A helical minibinder against a metal-dependent phosphohydrolase

The starting design is a 77-residue minibinder that rests its second and third helices on a metal-dependent phosphohydrolase from Hyphomicrobiales. All structures and binding effects described here are computed, not measured.

Target sequence: MAERHTVSAEILDRAIRIACAAHASQKDKAGEPFIAHVERVAAAVEGTGAKTIAYLHDVVEKGEGWSLERLRQAGFPEAIVRAVESLTRRPEETSDEFARRAASDPLARPVKRADLEDNLRQARRAGLDPGKYRRGLEILGAVDGN

Starting binder sequence: MIKISIEEFLKIFNLFKKVLKESGGLFEALYSILQEVYKDYKKNGGTLSEHKYEVVQSLRENVKNYLEYLAKKKKKQ

The predicted pose of the binder on its target:
């Protein structure tokens, strides 16, 4: 099936509003408001579908009261919800398994790349070990190119 | 409907303009949302629905927190 990466302006605006509310009080380990990470990921991807997924990509994992079902009830297309599911880490999943699963969804893959690239940059700035982010990018590169 | 002063709205706009300048445009999408809510505010005689009021407050919180982050990063020159 062809991936959809175009959604209405209303759907994109809804995702932005949800992310803004869900992350409003959240900060990363360096004290930067988490919404800045979300904005950088959204800016690094192209198309309204990918941007919508970028705004939602941590909402289920980090947003109080949000679930995949609640995103469906908010009116997001199933392709968007499935991409967000692909970007939501499972409890016993290794970082490698997560990266491979995210890469298997063509709509999620560019968002995962942007997410890993931003995390890599932030880890380096914070003096934290960047290894899992670099490894994740290697995994995504293998899926893309071959 | 919730009444909010034009002065309070303008203060939020000013916070956004500062963040956009200092971040190289990072929060343009959030700013666009603020602009759309402001259009509704004007059409409704200076009032907002409860939902839109909450949107404005979340936008303000995100921008205020980012400016505080930048101020701490600069160590208060």
């Amino acid at each position: 099936m062809a991936e959809r990466h175009t959604v209405s302006a209303e759907i994109l605006d809804r995702a932005i509003r949800i992310a803004c509310a869900a992350h409003a009080s959240q900060k990363d380990k360096a004290g930067e408001p988490f919404i800045a990470h979300v904005e950088r990921v959204a800016a690094a991807v192209e198309g309204t579908g990918a941007k919508t997924i970028a705004y939602l990509h941590d909402v289920v994992e980090k947003g109080e009261g949000w679930s995949l079902e609640r995103l469906r009830q908010a009116g997001f297309p199933e392709a968007i919800v499935r991409a967000v599911e692909s970007l939501t880490r499972r409890p016993e999943e290794t970082s490698d398994e997560f990266a491979r699963r995210a890469a298997s969804d063509p709509l999620a893959r560019p968002v995962k790349r942007a997410d890993l690239e931003d995390n890599l940059r932030q880890a380096r700035r914070a003096g934290l070990d960047p290894g899992k982010y670099r490894r994740g990018l290697e995994i995504l590169g293998a899926v893309d190119g071959n | 409907m919730i009444k909010i002063s034009i002065e309070e709205f303008l203060k939020i706009f000013n916070l956004f303009k500062k963040v956009l300048k200092e971040s190289g445009g990072l929060f343009e999408a959030l700013y666009s949302i603020l602009q759309e809510v402001y259009k509704d505010y004007k059409k409704n005689g200076g009032t907002l629905s409860e939902h839109k009021y909450e949107v404005v407050q979340s936008l303000r919180e995100n921008v205020k927190n980012y400016l505080e982050y930048l101020a701490k990063k600069k160590k208060k020159q």

On the binder's second helix, Leu26 and Phe27 share a patch around the target's Ala36 and Glu39, Leu30 touches target Cys20, and Ile33 lies against target Asp13 and Arg17. On the third helix, Asn62 and Asn65 hydrogen-bond to the target backbone at Cys20 and Ala24, respectively, while Tyr66 and Tyr69 cover a target loop around Glu32 and Pro33. Each candidate adds binder mutations to the working design, the best so far, and is compared with it.

The first candidate, F27L/N62H, is predicted to weaken binding greatly. Binder Phe27 originally covers the target's Ile35, Ala36 and Glu39, and Asn62 supplies a hydrogen bond next to Ile35. Leucine offers less surface than an aromatic ring, which may matter here, but the model cannot place this candidate reliably and neither mutation is tested alone.

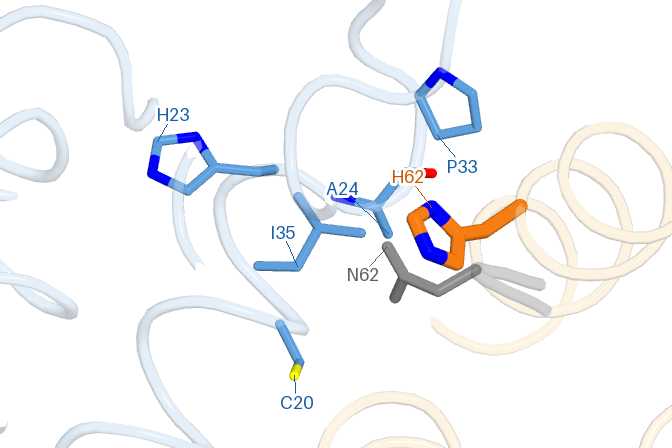
N62H beside target Cys20, His23, Ala24, Pro33 and Ile35, with the old side chain in gray, the new one in orange and target residues in blue. Throughout, dashed lines are the polar contacts of just the one model drawn; the text follows the consensus of the predictions, so the two can differ.

I33A/N62M scores far below the working design, and its placement is also uncertain. Alanine removes most of the side chain lying on target Asp13 and Arg17, while methionine lacks the polar group that bonds to the backbone of target Cys20. Either loss could be responsible.

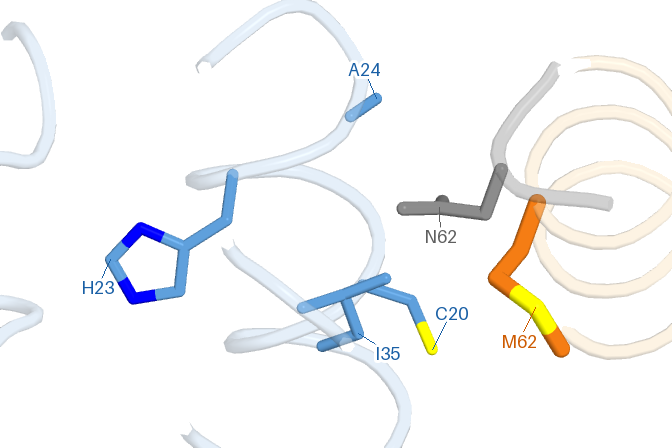
N62M with target Cys20, His23, Ala24 and Ile35.

A29I/Y69L is expected to reduce affinity sharply. Binder Ala29 only grazes the target's Ile16, Glu39 and Tyr55, and a branched replacement may not fit. Tyr69 spreads over target Gly31, Glu32 and Pro33, where a flat ring should cover more than leucine can. With no trustworthy model of the complex, both explanations are tentative.

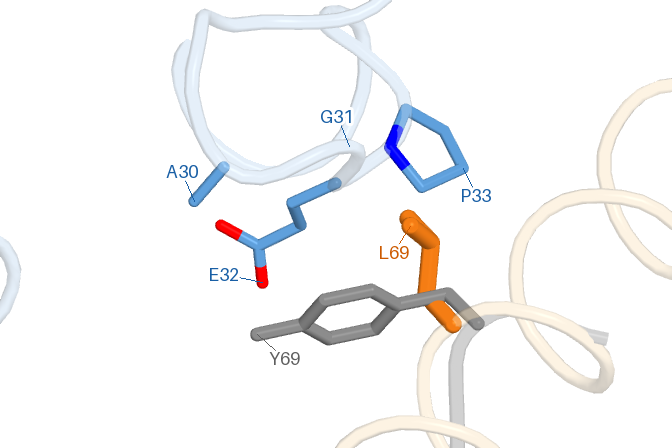
Y69L, overlaid on the earlier pose, with target Ala30, Gly31, Glu32 and Pro33.

With N62K/N65S, predicted binding is much weaker and no clear binding arrangement emerges. This candidate replaces both asparagines that bond to the target backbone. Such bonds depend on distance and direction, so a long lysine and a short serine may fail to reproduce them despite being polar.

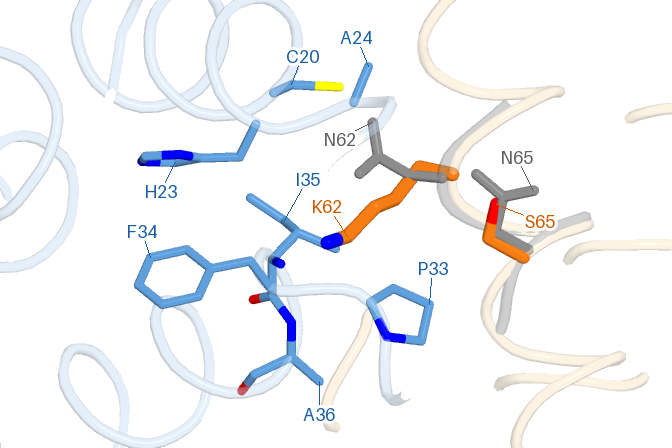
N62K/N65S, overlaid on the earlier pose, near target Cys20, Ala24, Pro33 and Ile35.

L26W/E61F also scores far below the working design. Binder Leu26 sits against the target's Ala36, Glu39 and Arg40, and Glu61 against target Ala24. Two large rings might crowd these surfaces, though the candidate's position is too uncertain to show a clash.

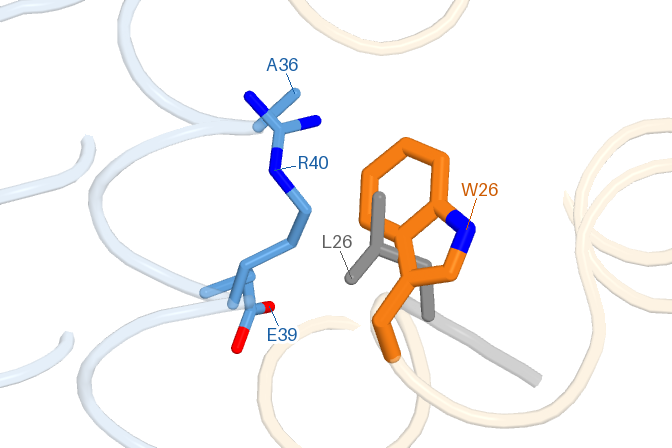
L26W, overlaid on the earlier pose, with target Ala36, Glu39 and Arg40.

F27Y/N62H is predicted to weaken binding substantially. His62 keeps the bond to the target's Cys20 backbone and reaches His23, and binder Glu36 gains a salt bridge to target Arg17. However, Tyr27 holds only target Ile35, losing Ala36 and Glu39, and binder Leu30, Ile33 and Tyr66 each lose a contact. The added hydroxyl may unsettle the packing, although the histidine cannot be ruled out.

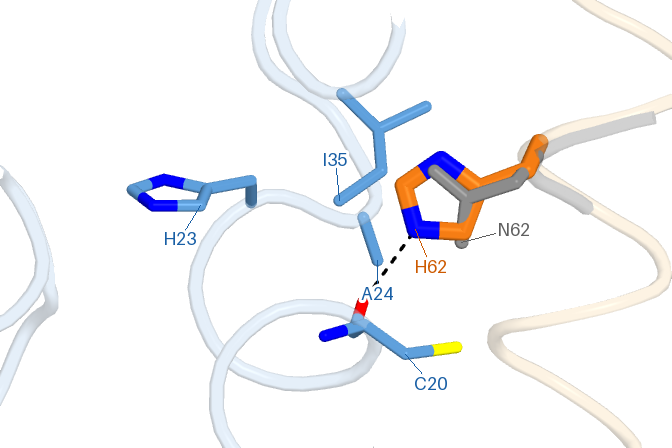
N62H with target Cys20, His23, Ala24 and Ile35.

S58A/Y66M is expected to enhance affinity and becomes the working design. Ala58 keeps serine's contact with target Cys20 and adds Ala21, a small nonpolar surface suited to a methyl group. Met66 stays on target Glu32 and Pro33 but leaves Ala36. Elsewhere, binder Leu30 gains target Ile35, Leu26 loses target Arg40, and binder Lys72 is no longer close to the similarly charged target Lys27. Flexible methionine may let the helices settle better, but the credit belongs to the pair.

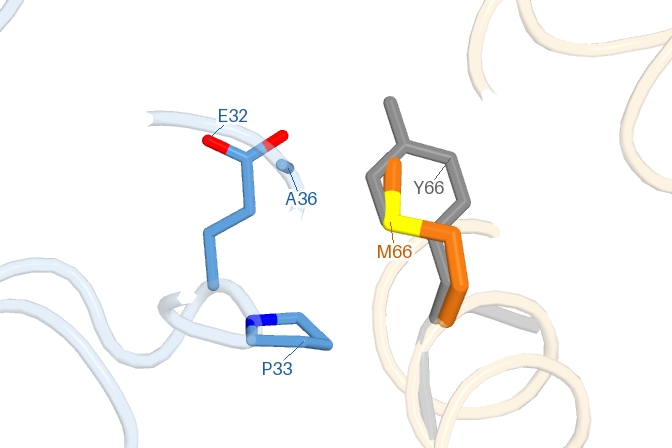
Y66M with target Glu32, Pro33 and Ala36.

N62H/K72R scores far below this new working design and yields no dependable complex. Binder Lys72 has no persistent target contact at this stage, and arginine preserves its charge. Histidine has already shown that it can make the bond to target Cys20 that Asn62 makes, so the contacts do not explain the drop.

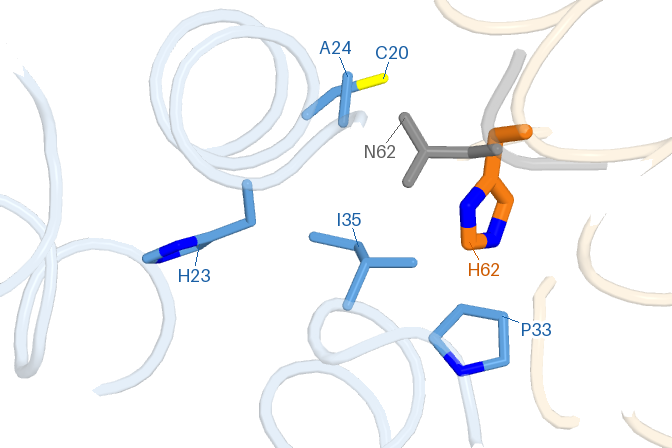
N62H, overlaid on the earlier pose, with target Cys20, His23, Ala24, Pro33 and Ile35.

For E61I/M66I, the prediction is reduced affinity. Ile61 touches target Ala24 just as glutamate does, while Ile66 keeps target Pro33 but loses Glu32. Binder Leu26 regains target Arg40, yet this does not compensate. Isoleucine branches close to the backbone and may lack the reach that methionine and tyrosine have at position 66.

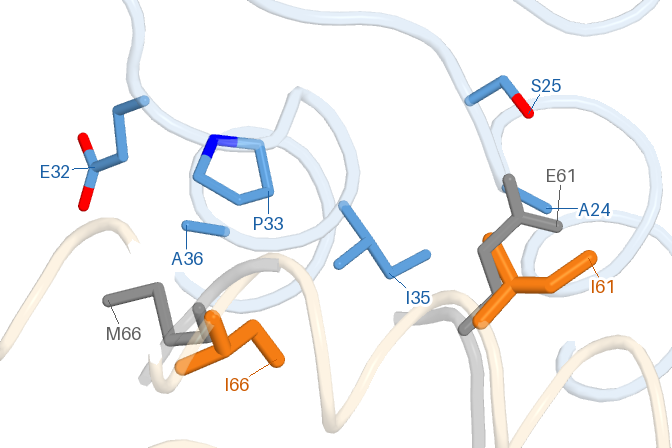
E61I/M66I near target Ala24, Ser25, Glu32 and Pro33.

V37L/N62H is predicted to strengthen binding, and both mutations are carried forward. Leu37 just reaches target Arg17, whereas valine has no lasting contact. His62 retains the bond to the target's Cys20 backbone and the contact with Ile35, trading Ala24 for packing on Cys20 and His23. Binder Glu61 shifts from target Ala24 to a hydrogen bond with Ser25, and binder Glu54 picks up target Ala21 as Ala58 loses its contacts. The helix appears to reseat slightly. Since N62H also occurs in much poorer candidates, its value seems to depend on the accompanying mutation.

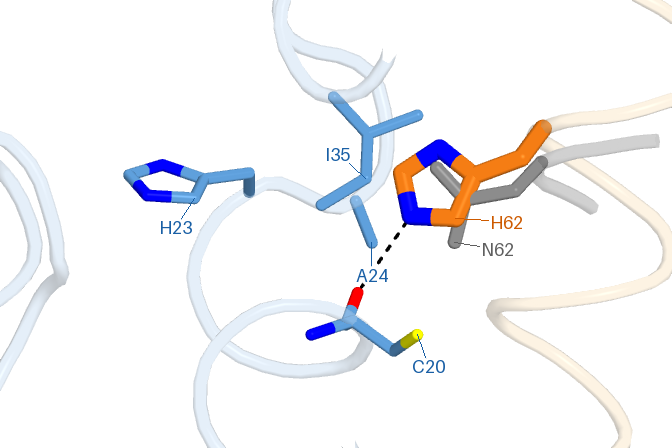
N62H among target Cys20, His23, Ala24 and Ile35.

E61K/H62N scores about level with the working design, which stays as it is. Lys61 loses the hydrogen bond to target Ser25 but lies against Ala24 and Ser25. Asn62 gives up the ring's extra packing while keeping the bond to target Cys20. Binder Ala58 returns to target Cys20 and Ala21, Asn65 touches target Pro33, and Glu54 leaves target Ala21. These exchanges may cancel, and they suggest that the backbone bond matters more than which of the two residues supplies it.

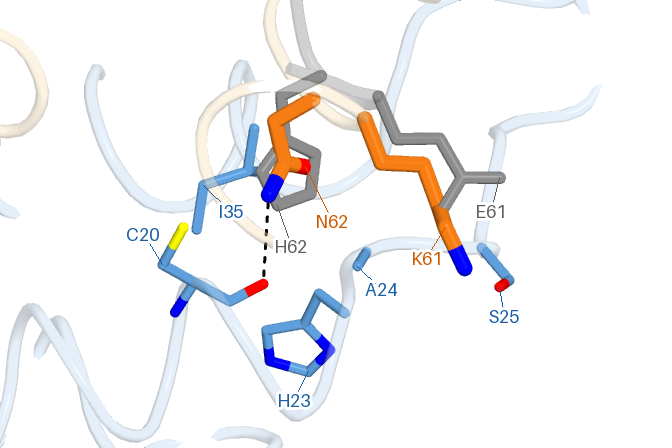
E61K/H62N with target Cys20, His23, Ala24, Ser25 and Ile35.

I33L/E54F is expected to reduce affinity greatly. In the working design, Ile33 spans the target's Asp13, Ile16 and Arg17, but leucine keeps only Arg17. Phe54 finds no stable contact to replace glutamate's on target Ala21, and binder Val55 comes off target Arg17. Leucine and isoleucine are the same size, so any cost at position 33 probably reflects shape.

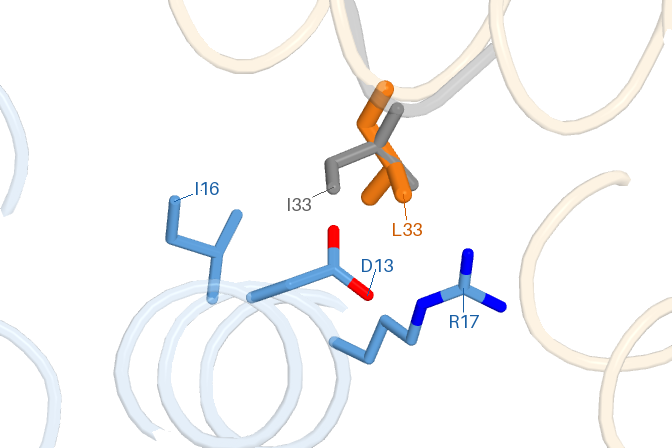
I33L with target Asp13, Ile16 and Arg17.

A large loss of affinity is predicted for L26I/K73Q, which the model cannot position convincingly. Glutamine removes a positive charge near target Arg125, which should help in principle. That casts suspicion on Ile26, whose different branching may spoil the fit of Leu26 against target Ala36, Glu39 and Arg40.

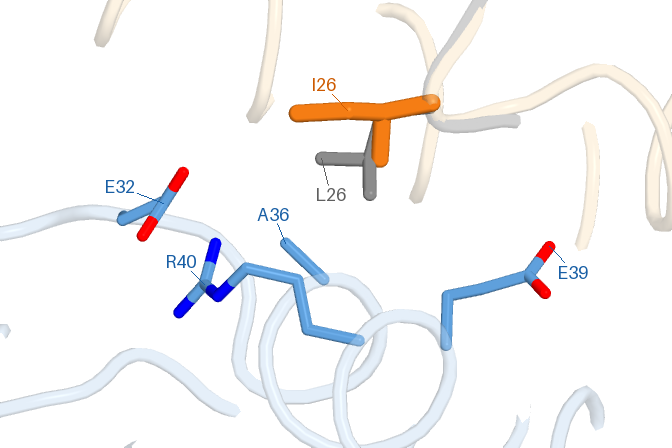
L26I, overlaid on the earlier pose, with target Glu32, Ala36, Glu39 and Arg40.

A29S/Y69W scores below the working design. Ser29 adds a hydrogen bond to target Tyr55, and binder Phe27 gains target Glu39. The larger ring at 69 shifts from target Gly31 and Glu32 to Glu32 and Pro33. Meanwhile, binder Leu30 loses a backbone hydrogen bond to target Glu39, Glu54 leaves target Ala21, and Met66 leaves target Glu32. The new bond apparently does not repay these losses.

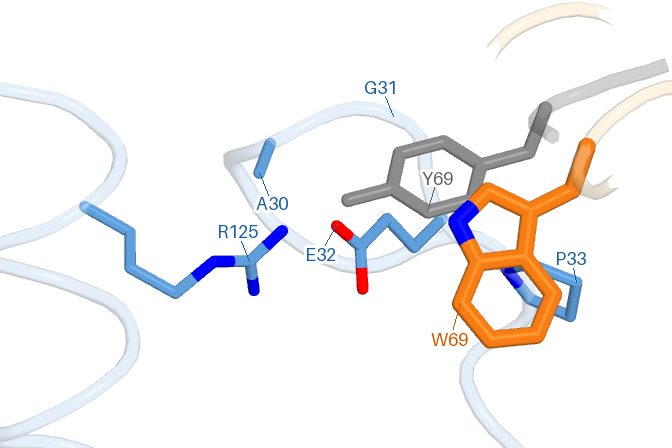
Y69W with target Ala30, Gly31, Glu32, Pro33 and Arg125.

L26E/A29V is predicted to weaken binding severely, leaving the complex ill-defined. Glutamate at 26 could pair with target Arg40, but it also puts a negative charge beside target Glu39 and gives up leucine's nonpolar surface. Valine at 29 may be too bulky near target Tyr55, as suspected for isoleucine.

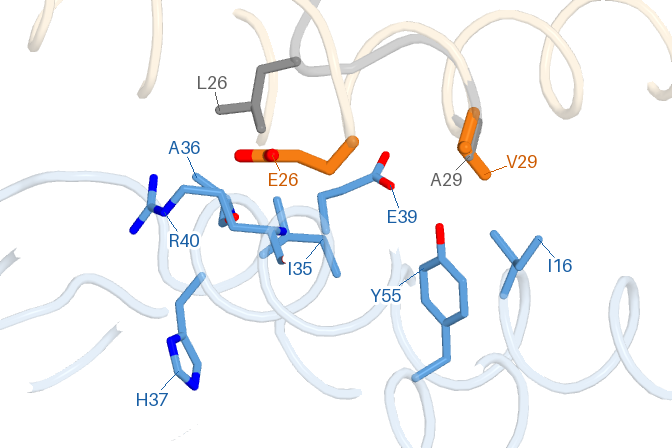
L26E/A29V, overlaid on the earlier pose, near target Ala36, Glu39, Arg40 and Tyr55.

L26I/E28K scores far below the working design, again without a reliable placement. Binder Glu28 only brushes target Glu39, and lysine would seem a better match for that charge. Two poor candidates now share L26I, which strengthens the case for leucine without isolating it.

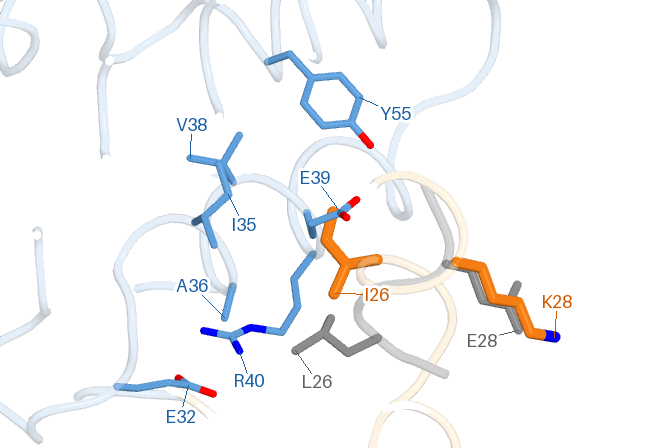
L26I/E28K, overlaid on the earlier pose, near target Ala36, Glu39 and Arg40.

E36G/V55S is expected to reduce affinity sharply. Binder Glu36 forms a salt bridge with target Arg17, despite lying near the acidic Asp13, and Val55 rests on the same arginine. The mutations remove the charge partner and the nonpolar cover together, and glycine may also loosen the helix. No credible bound structure is available to separate these effects.

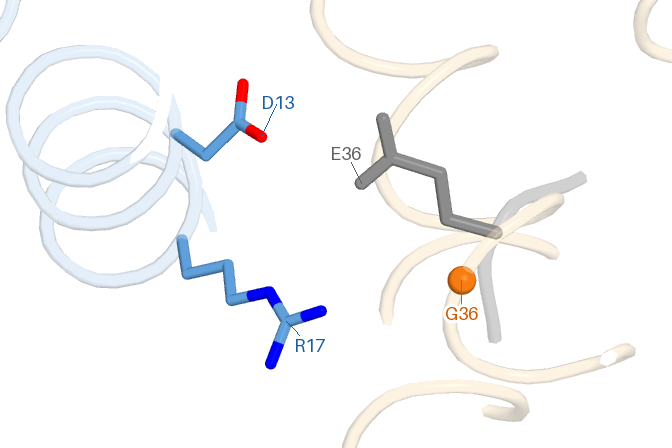
E36G with target Asp13 and Arg17.

The best design overall carries V37L/S58A/N62H/Y66M. It scores far above the starting design, and its interface is predicted with confidence.

Final binder sequence: MIKISIEEFLKIFNLFKKVLKESGGLFEALYSILQELYKDYKKNGGTLSEHKYEVVQALREHVKNMLEYLAKKKKKQ

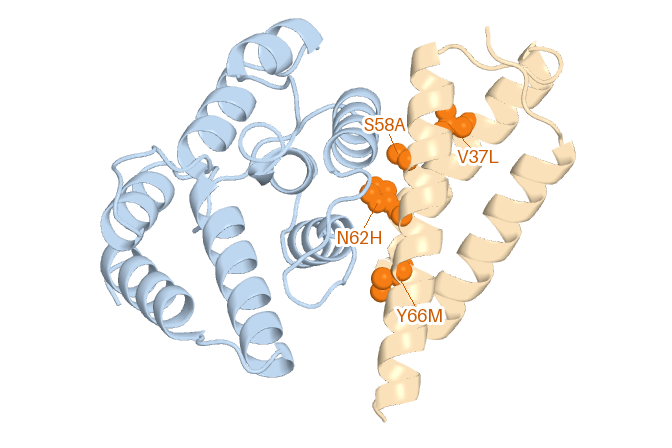
The final complex, with the target in pale blue, the binder in pale orange and side chains that differ from the start as orange spheres.

The predictions favor closely fitted nonpolar side chains along the binder's second helix: Leu26 on target Ala36, Glu39 and Arg40, Phe27 on target Ile35 and Ala36, Leu30 on target Cys20 and Ile35, and Ile33 on target Asp13, Ile16 and Arg17. Alanine is the preferred choice at 29. Target Arg17 appears best served by the charge of binder Glu36 together with the carbon surface of Val55, with Leu37 at its edge.

On the third helix, the predictions favor histidine or asparagine at 62 to bond to the target's Cys20 backbone, alanine at 58, and methionine at 66 with tyrosine at 69 over the target loop from Gly31 to Pro33. Position 61 accommodates a long polar side chain near target Ser25. Because mutations come in pairs, each preference is an inference. The changes to avoid appear to be reshaping residues 26, 27 or 33, adding branched bulk at 29, losing the backbone bond from 62, and stripping target Arg17 of its partners.